# Designing a minibinder for a Pseudomonas cupin

The target is a cupin type-2 domain-containing protein from Pseudomonas.

Target sequence: MKPSMLTPLFTALIALALQGCSNSASTVAIERKVLLQSSASWDSTPYTHYPYAEPQLSVLKLKIPANTQLPWHRHAMPNAAYVLSGELTIESKESGQVRRVKQGEAVAEMVNITHRGVTGEEPVELIVFYAGSEGIPLSE

Starting minibinder sequence: SKEMKEQIRKALEQQKEQLRQQVEQLKQQNAESAIEGTEEAARQIAQRKQQIRQIARQIQQLFEQLMMLAMMP

Structure prediction before any mutation:
């Protein structure tokens, strides 16, 4: 065995070990992207307050078929959605305003305003978070 | 079948809207009773809150039926 082979291998192992520690300790930075931070729903209606009852969080995963109009409904608590795939259109019944939410986007949903979700040619998959309370239904 | 589905949808929506109106009336009555501030008013508020919760569960059930109907081919 040549002495020169041991020297390069020892140097390479030290450099690889330092890179490995650097990658796991210093190059793995926390990546932070704010998807939603709002005091108002997507139509600019201000939120007022969280429910006064005992807190109960809910996170739902929804799969909505293509070419679907969900029923008109309301939520009594602040809630938000994140679209995993497809494109969701949200309609306000009273104002007629619409909001399109694409894959990778979050939306501040409406509180005590009648609205619905609508899908086009592709199905939609989304996560919905509700800042609710025990005994208060998520939708009405 | 499309006509039957639409008739059922309209009936469920109408029933849901009627229940929602009852909830709004109870909430309005509670707001008025809260101004009185009497012990009797407080008991009526508690009773109407319980009624509201019961009606809200019925509204949720109707909404879930409408969700299932909307997802049918």
């Amino acid at each position: 065995m040549k002495p020169s082979m041991l020297t390069p291998l020892f140097t390479a192992l030290i450099a690889l070990a330092l890179q490995g520690c650097s990658n796991s300790a210093s190059t793995v930075a926390i990546e932070r992207k704010v998807l939603l931070q709002s005091s108002a729903s997507w139509d600019s209606t201000p939120y007022t307050h969280y429910p006064y009852a005992e807190p109960q969080l809910s996170v739902l995963k929804l799969k909505i078929p293509a070419n679907t109009q969900l029923p008109w409904h309301r939520h009594a608590m602040p809630n938000a959605a994140y679209v995993l795939s497809g494109e969701l259109t949200i309609e306000s019944k009273e104002s007629g305003q619409v909001r399109r939410v694409k894959q990778g986007e979050a939306v501040a949903e409406m509180v005590n305003i009648t609205h619905r979700g609508v899908t086009g040619e592709e199905p939609v998959e989304l996560i919905v978070f509700y800042a609710g309370s025990e005994g208060i239904p998520l939708s009405e | 079948s499309k006509e039957m589905k639409e008739q059922i949808r309209k009936a469920l929506e109408q029933q849901k809207e009627q229940l929602r109106q009852q909830v709004e009336q109870l909430k309005q009555q509670n707001a008025e009773s809260a101004i009185e501030g009497t012990e009797e008013a407080a008991r009526q508020i508690a009773q109407r809150k319980q009624q509201i919760r019961q009606i809200a569960r019925q509204i949720q059930q109707l909404f879930e039926q409408l969700m299932m109907l909307a997802m049918m081919p």

All structures and changes in binding described here are predictions, not measurements.

## Helix 2 at the target's P71, helix 1 near W72

The first variant, M67K, underperforms the starting design in silico. The binder's M67, on helix 2, rests against the target's L70 and P71, while the lysine version cannot be placed on the target reliably. Leucine and proline offer a nonpolar surface, so a charged tip is probably a poor substitute for methionine here.

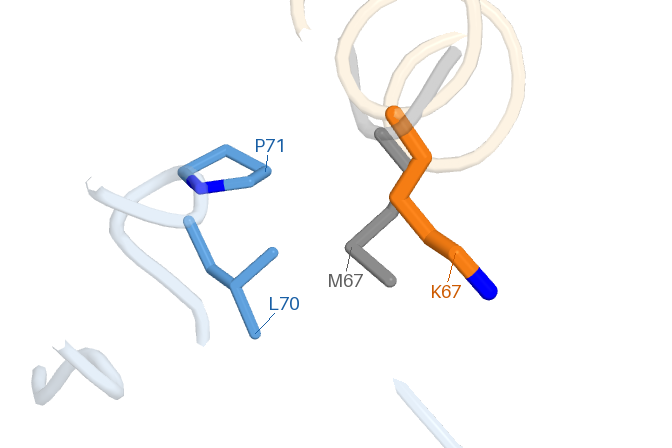
M67K beside the target's L70 and P71, with the variant laid onto the earlier design's pose and the old side chain in gray, the new one in orange and target residues in blue. Throughout, dashed lines are the polar contacts of just the one model drawn; the description keeps to bonds found in a majority of the models.

K16H, on helix 1, performs about as well as the starting design in silico. The binder's K16 forms a hydrogen bond to the backbone of the target's W72, whereas histidine leans against the target's E140. The binder's Q60 also loses its hydrogen bond to the backbone of the target's S139. Either these bonds contribute little or the new contact offsets them. The starting design stays in place.

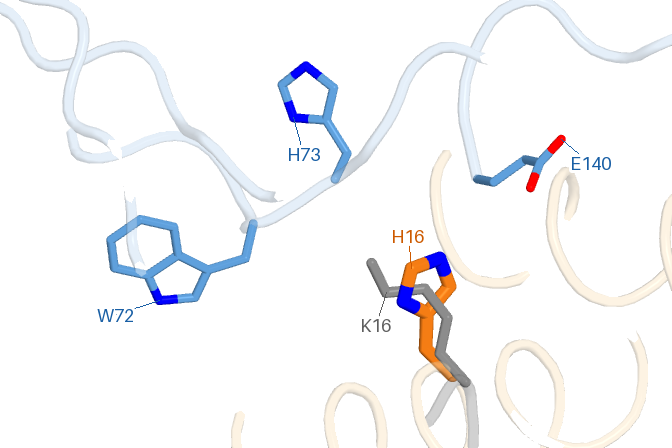
K16H with the target's W72, H73 and E140.

With E24L, in silico performance is again essentially unchanged. E24, on helix 1, only grazes the target's R74, and leucine finds no lasting partner. Elsewhere, the binder's R53 and M71 gain contacts with the target's G135 and I64, respectively, while K16 loses its bond to W72, R20 its contact with R74, and Q60 its contact with P137. Position 24 seems peripheral, and the replacement is not kept.

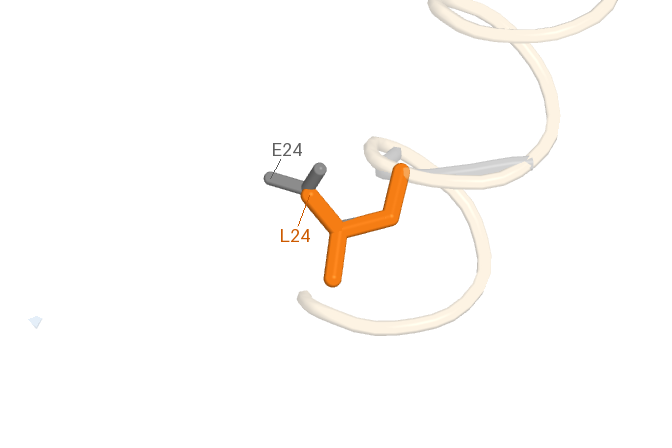
E24L, with the old binder laid onto the new pose and no target residue close enough to be drawn.

The combination E13F/K16N/R20Q/F63V underperforms the starting design in silico, and its placement on the target is uncertain. In the starting design, E13 brushes the target's P71 and W72, K16 bonds to W72, and R20 lies against the similarly charged R74. F63, on helix 2, covers the target's P71, H73 and S139. Shrinking that ring to valine could leave a gap, but none of the four replacements can be blamed individually.

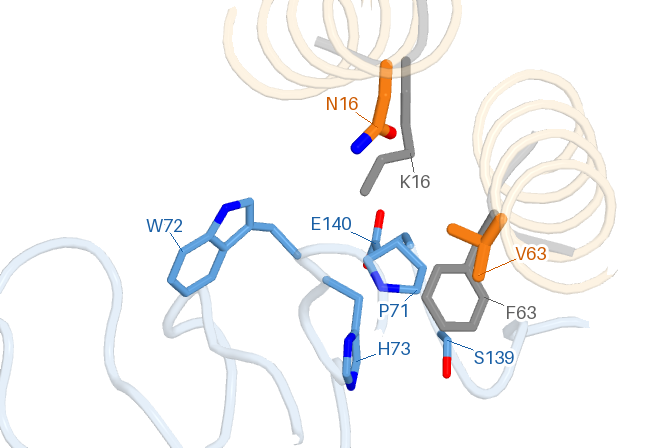
F63V and K16N, with the variant laid onto the earlier design's pose, beside the target's P71, W72, H73, S139 and E140.

K16M neither outperforms nor underperforms the starting design in silico. Methionine gives up the hydrogen bond to the target's W72 and only skims E140, and the binder's R20 no longer sits against the target's R74. As with histidine, the result suggests that position 16 can do without a full positive charge. The starting design remains the best so far.

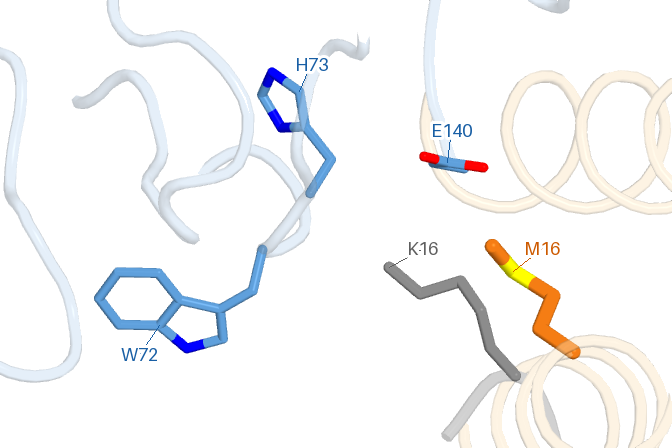
K16M with the target's W72, H73 and E140.

L66R, on helix 2, outperforms the starting design by a wide margin in silico. Leucine simply lies against the target's P71. Arginine keeps that contact and adds a hydrogen bond to the backbone of W72, a bond that the binder's K16 now loses. Arginine plausibly suits this spot because its stem can cover the proline while its tip reaches a backbone oxygen.

Other changes may share in the gain. The binder's I52 meets the target's G135, and R53 settles against E134 and forms a salt bridge with it, although R20 loses contact with R74 and Q60 with P137. This variant becomes the best design so far.

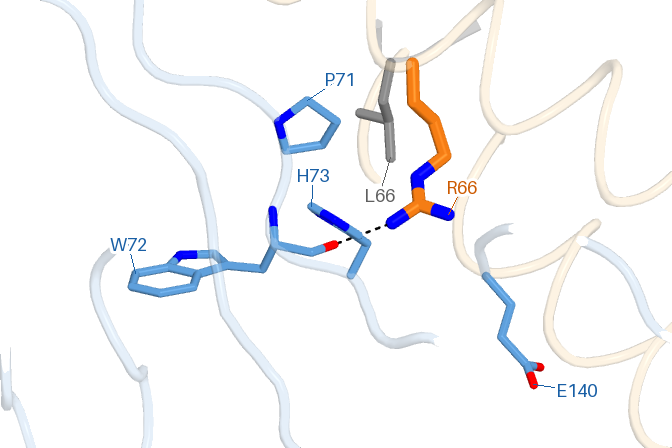
L66R with the target's P71, W72, H73 and E140.

## Helix 2 between the target's two loops

F63N heavily underperforms the L66R design in silico. Phenylalanine spans the target's P71 and H73 on one loop and S139 on another, and with asparagine no dependable binding arrangement emerges. A small polar amide probably cannot replace the broad, flat surface that joins the two loops.

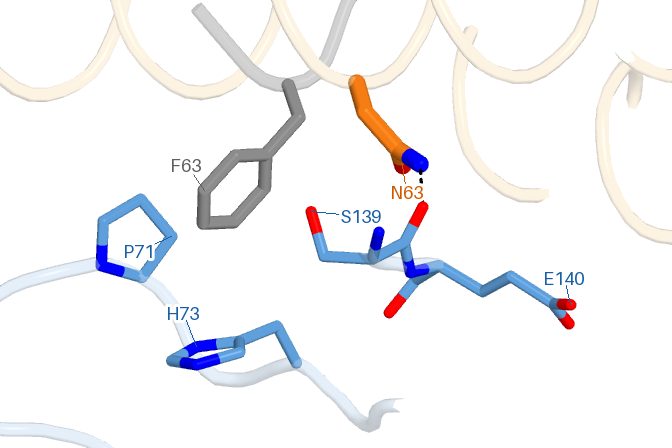
F63N with the target's P71, H73, S139 and E140.

Q60S/R66A/M67I/M71K also underperforms the best design so far by a large amount in silico. All four positions are on helix 2, and all had partners on the target: Q60 bonds to the backbone of L138 and S139, R66 touches P71 and bonds to W72, M67 rests on P71, and M71 meets P65. The variant has no clearly defined position on the target. Losing the arginine is a reasonable suspect, but its effect cannot be separated from the others.

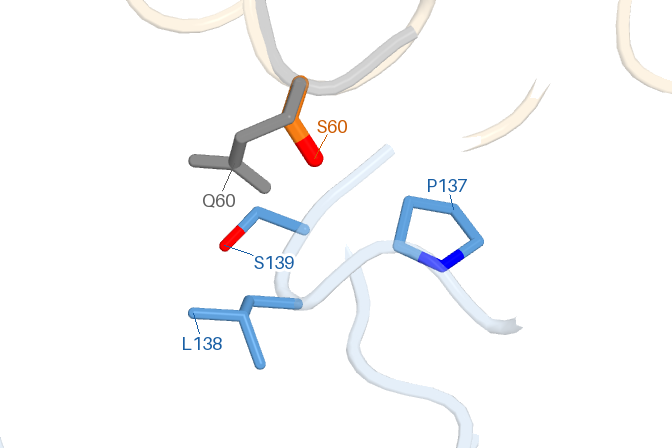
Q60S, with the variant laid onto the earlier design's pose, beside the target's P137, L138 and S139.

A70S leaves in silico performance about level with the best design so far. The binder's A70, on helix 2, sits against the target's L70, while serine makes only glancing contact along the target's T68, Q69, L70 and P71. The added hydroxyl finds no hydrogen-bond partner on the target, which may be why it brings no advantage. Alanine stays.

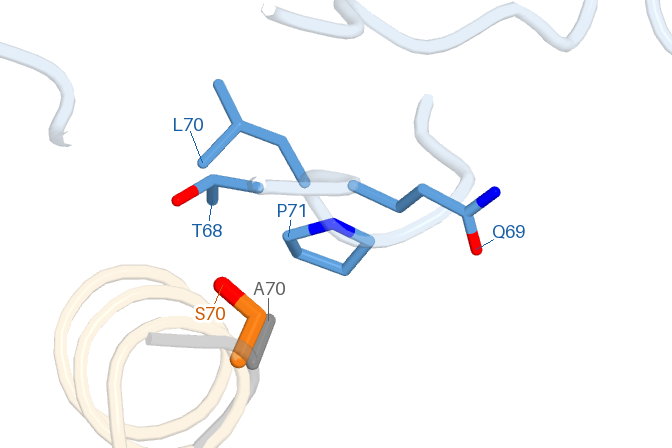
A70S with the target's T68, Q69, L70 and P71.

In silico, K16I/A56R/E64M/R66L underperforms the L66R design severely, and it lacks a trustworthy bound structure. Before these replacements, the binder's K16 lies against the target's E140, A56 fits against G135 and P137, and E64 has no stable partner. Arginine might crowd the space at 56, and returning to leucine at 66 removes the side chain that bonds to the target's W72. This variant alone cannot say which change matters.

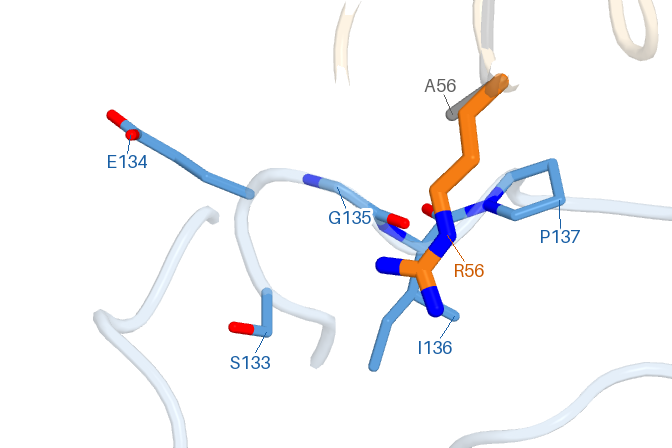
A56R, with the variant laid onto the earlier design's pose, beside the target's S133, E134, G135, I136 and P137.

## Around the target's P137 to E140

K16I by itself underperforms the best design so far by a wide margin in silico, so it could be enough to account for the previous result. Lysine lies against the target's E140, whereas isoleucine leaves the complex poorly determined. Lost charge is an incomplete explanation, since histidine and methionine were tolerated, albeit before L66R. Isoleucine branches close to the backbone, and that shape may fit badly here, though the contacts do not establish a cause.

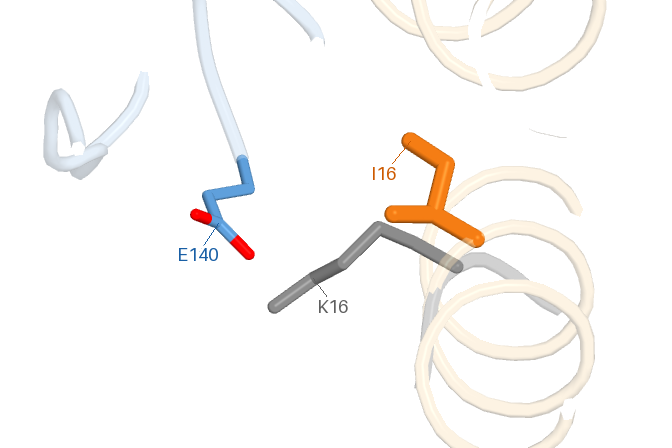
K16I beside the target's E140.

F63S is another variant that greatly underperforms the L66R design in silico. The ring's contacts with the target's P71, H73 and S139 give way to a binder with no reliable placement. Serine and asparagine now tell the same story: position 63 appears to need a large side chain to fill the space between the loops.

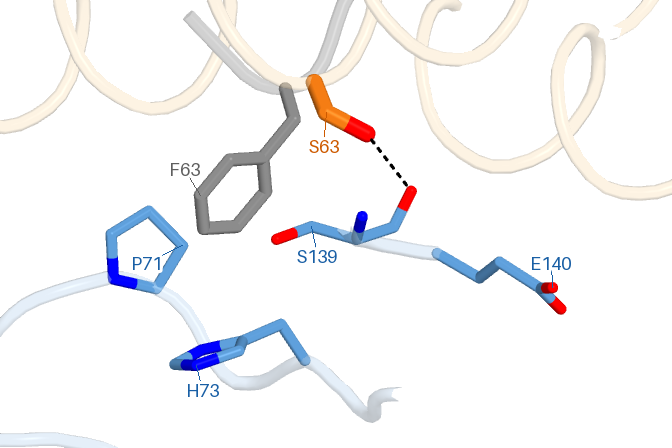
F63S with the target's P71, H73, S139 and E140.

Q60D strongly outperforms the best design so far in silico. Glutamine already forms hydrogen bonds to the backbone of the target's L138 and S139. Aspartate keeps these and also nestles against P137 and L138. Nearby, the binder's R53 gains contact with the target's G135, and A56 with I136. A carboxylate is a good acceptor for backbone NH groups, and the shorter side chain may let helix 2 sit closer to this loop. D60 joins R66 in the best design so far.

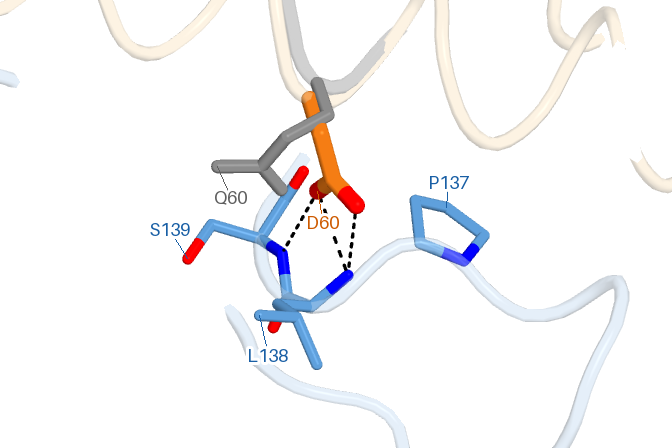
Q60D with the target's P137, L138 and S139.

R20K roughly matches the L66R/Q60D design in silico. The binder's R20 sits close to the target's R74, two positive charges side by side, while lysine forms a salt bridge with the target's E140. Trading repulsion for attraction sounds favorable, and the contacts do not explain why it makes so little difference. The replacement is not carried forward.

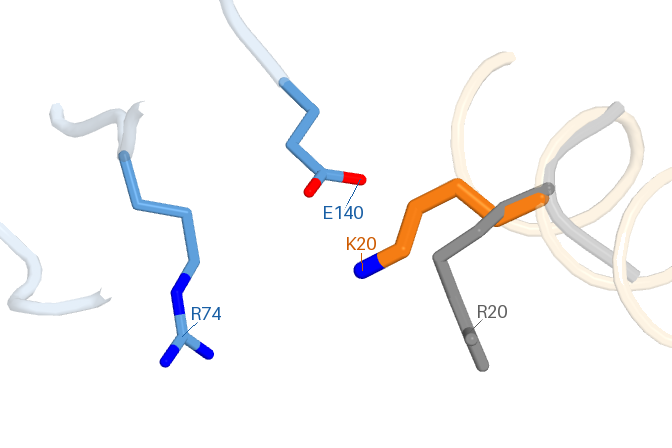
R20K with the target's R74 and E140.

## The target's E134 and G135

K16M/R20L/R53K/M71A outperforms the best design so far in silico. On helix 1, methionine at 16 keeps lysine's contact with the target's E140, and leucine at 20 joins it there, removing a positive charge from beside R74. On helix 2, R53 had touched the target's G135 and E134 and formed a salt bridge with the latter. K53 stays against E134 and pairs with both E134 and the target's E54. Alanine at 71 still reaches the target's P65.

The binder's M67 also regains the target's L70, while A56 loses I136, I59 loses E140, and D60 loses its bond to S139. Better charge matching is a plausible reason for the gain, but no single replacement can take the credit. All four are carried forward.

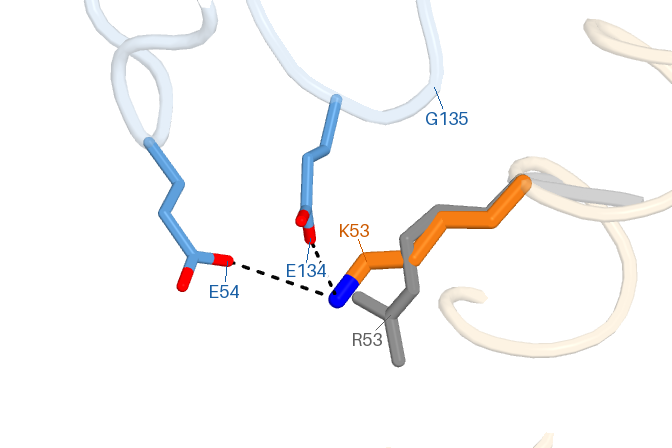
R53K with the target's E54, E134 and G135.

A56E underperforms this new best design in silico. Alanine fits against the target's G135 and P137. Glutamate keeps those contacts, adds I136 and forms a hydrogen bond to the backbone of G135, but the binder's K53 loses its salt bridge with the target's E54. Bringing a larger, negative side chain toward an acidic patch may cost more than the extra contacts return.

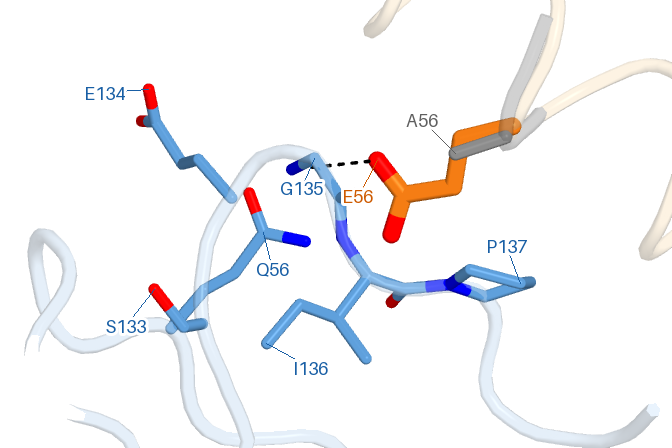
A56E with the target's Q56, S133, E134, G135, I136 and P137.

## Back to the target's L70, P71 and H73

M67E underperforms the best design so far by a large margin in silico. Methionine covers the target's L70 and P71, and the glutamate variant has no convincing docked position. Since lysine also fared poorly here, this nonpolar patch seems to disfavor charge of either sign.

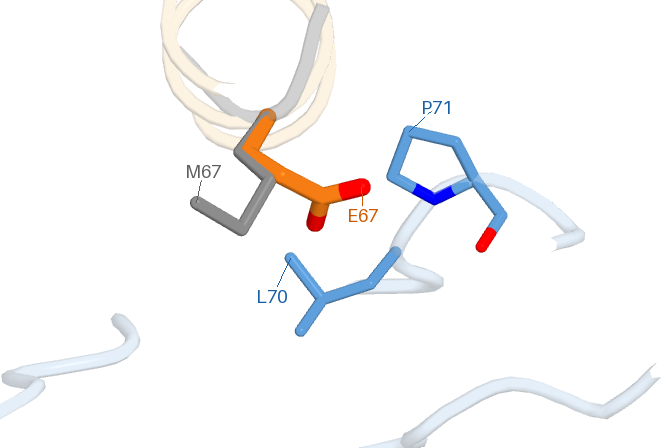
M67E, with the variant laid onto the earlier design's pose, beside the target's L70 and P71.

F63W comes out about even with the best design so far in silico. Tryptophan covers the target's P71, H73 and S139 just as phenylalanine does, and adds a hydrogen bond to S139. The binder's A70 gains contact with the target's P71 while M67 loses it. This supports the idea that a large aromatic surface is what matters at 63, with no clear net benefit from the added bond. Phenylalanine stays.

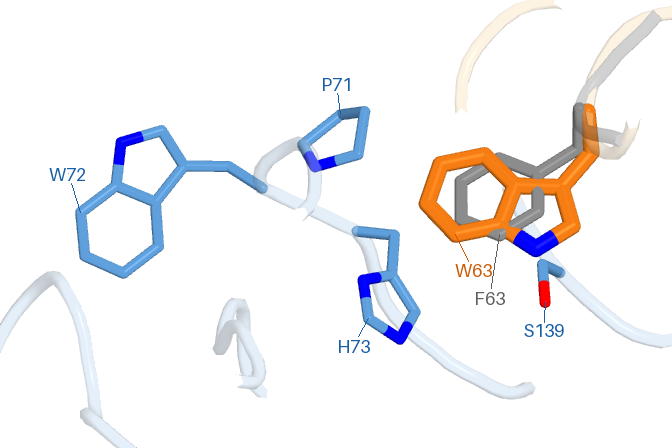
F63W with the target's P71, W72, H73 and S139.

## The whole interface

The best design overall is K16M/R20L/R53K/Q60D/L66R/M71A, which far outperforms the starting design in silico and has a confidently predicted interface.

Final sequence: SKEMKEQIRKALEQQMEQLLQQVEQLKQQNAESAIEGTEEAARQIAQRKQQIKQIARQIDQLFEQRMMLAAMP

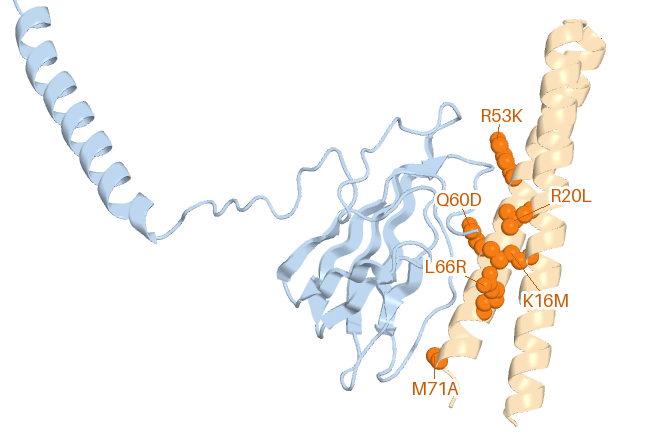
The whole final complex, with the target in pale blue, the binder in pale orange and the side chains that differ from the start as orange spheres.

The predictions favor a binder whose helix 2 lies across two target loops, one around P71 and the other running from E134 to E140. They favor a large aromatic residue at binder position 63, either phenylalanine or tryptophan, to span the target's P71, H73 and S139. Methionine suits position 67, against L70 and P71, and alanine at 71 is enough to touch P65.

The two large predicted gains come from arginine at binder position 66 and aspartate at 60. Both combine close contact with an ability to bond to the target's backbone. In the final model, D60 lies against P137 and L138 and bonds to L138. R66 still rests on P71, but its bond to W72 is not evident, so that bond may not be the whole reason for its benefit.

Further along the helix, the favored design puts lysine at 53 between the target's E54 and E134, keeps a small alanine at 56 against G135 and P137, and has I52 and I59 touching those same two residues, respectively. On helix 1, M16 and L20 lie against the target's E140, though both positions tolerate other side chains. The predictions argue against small polar residues at binder position 63, either charge at 67, glutamate at 56 and isoleucine at 16.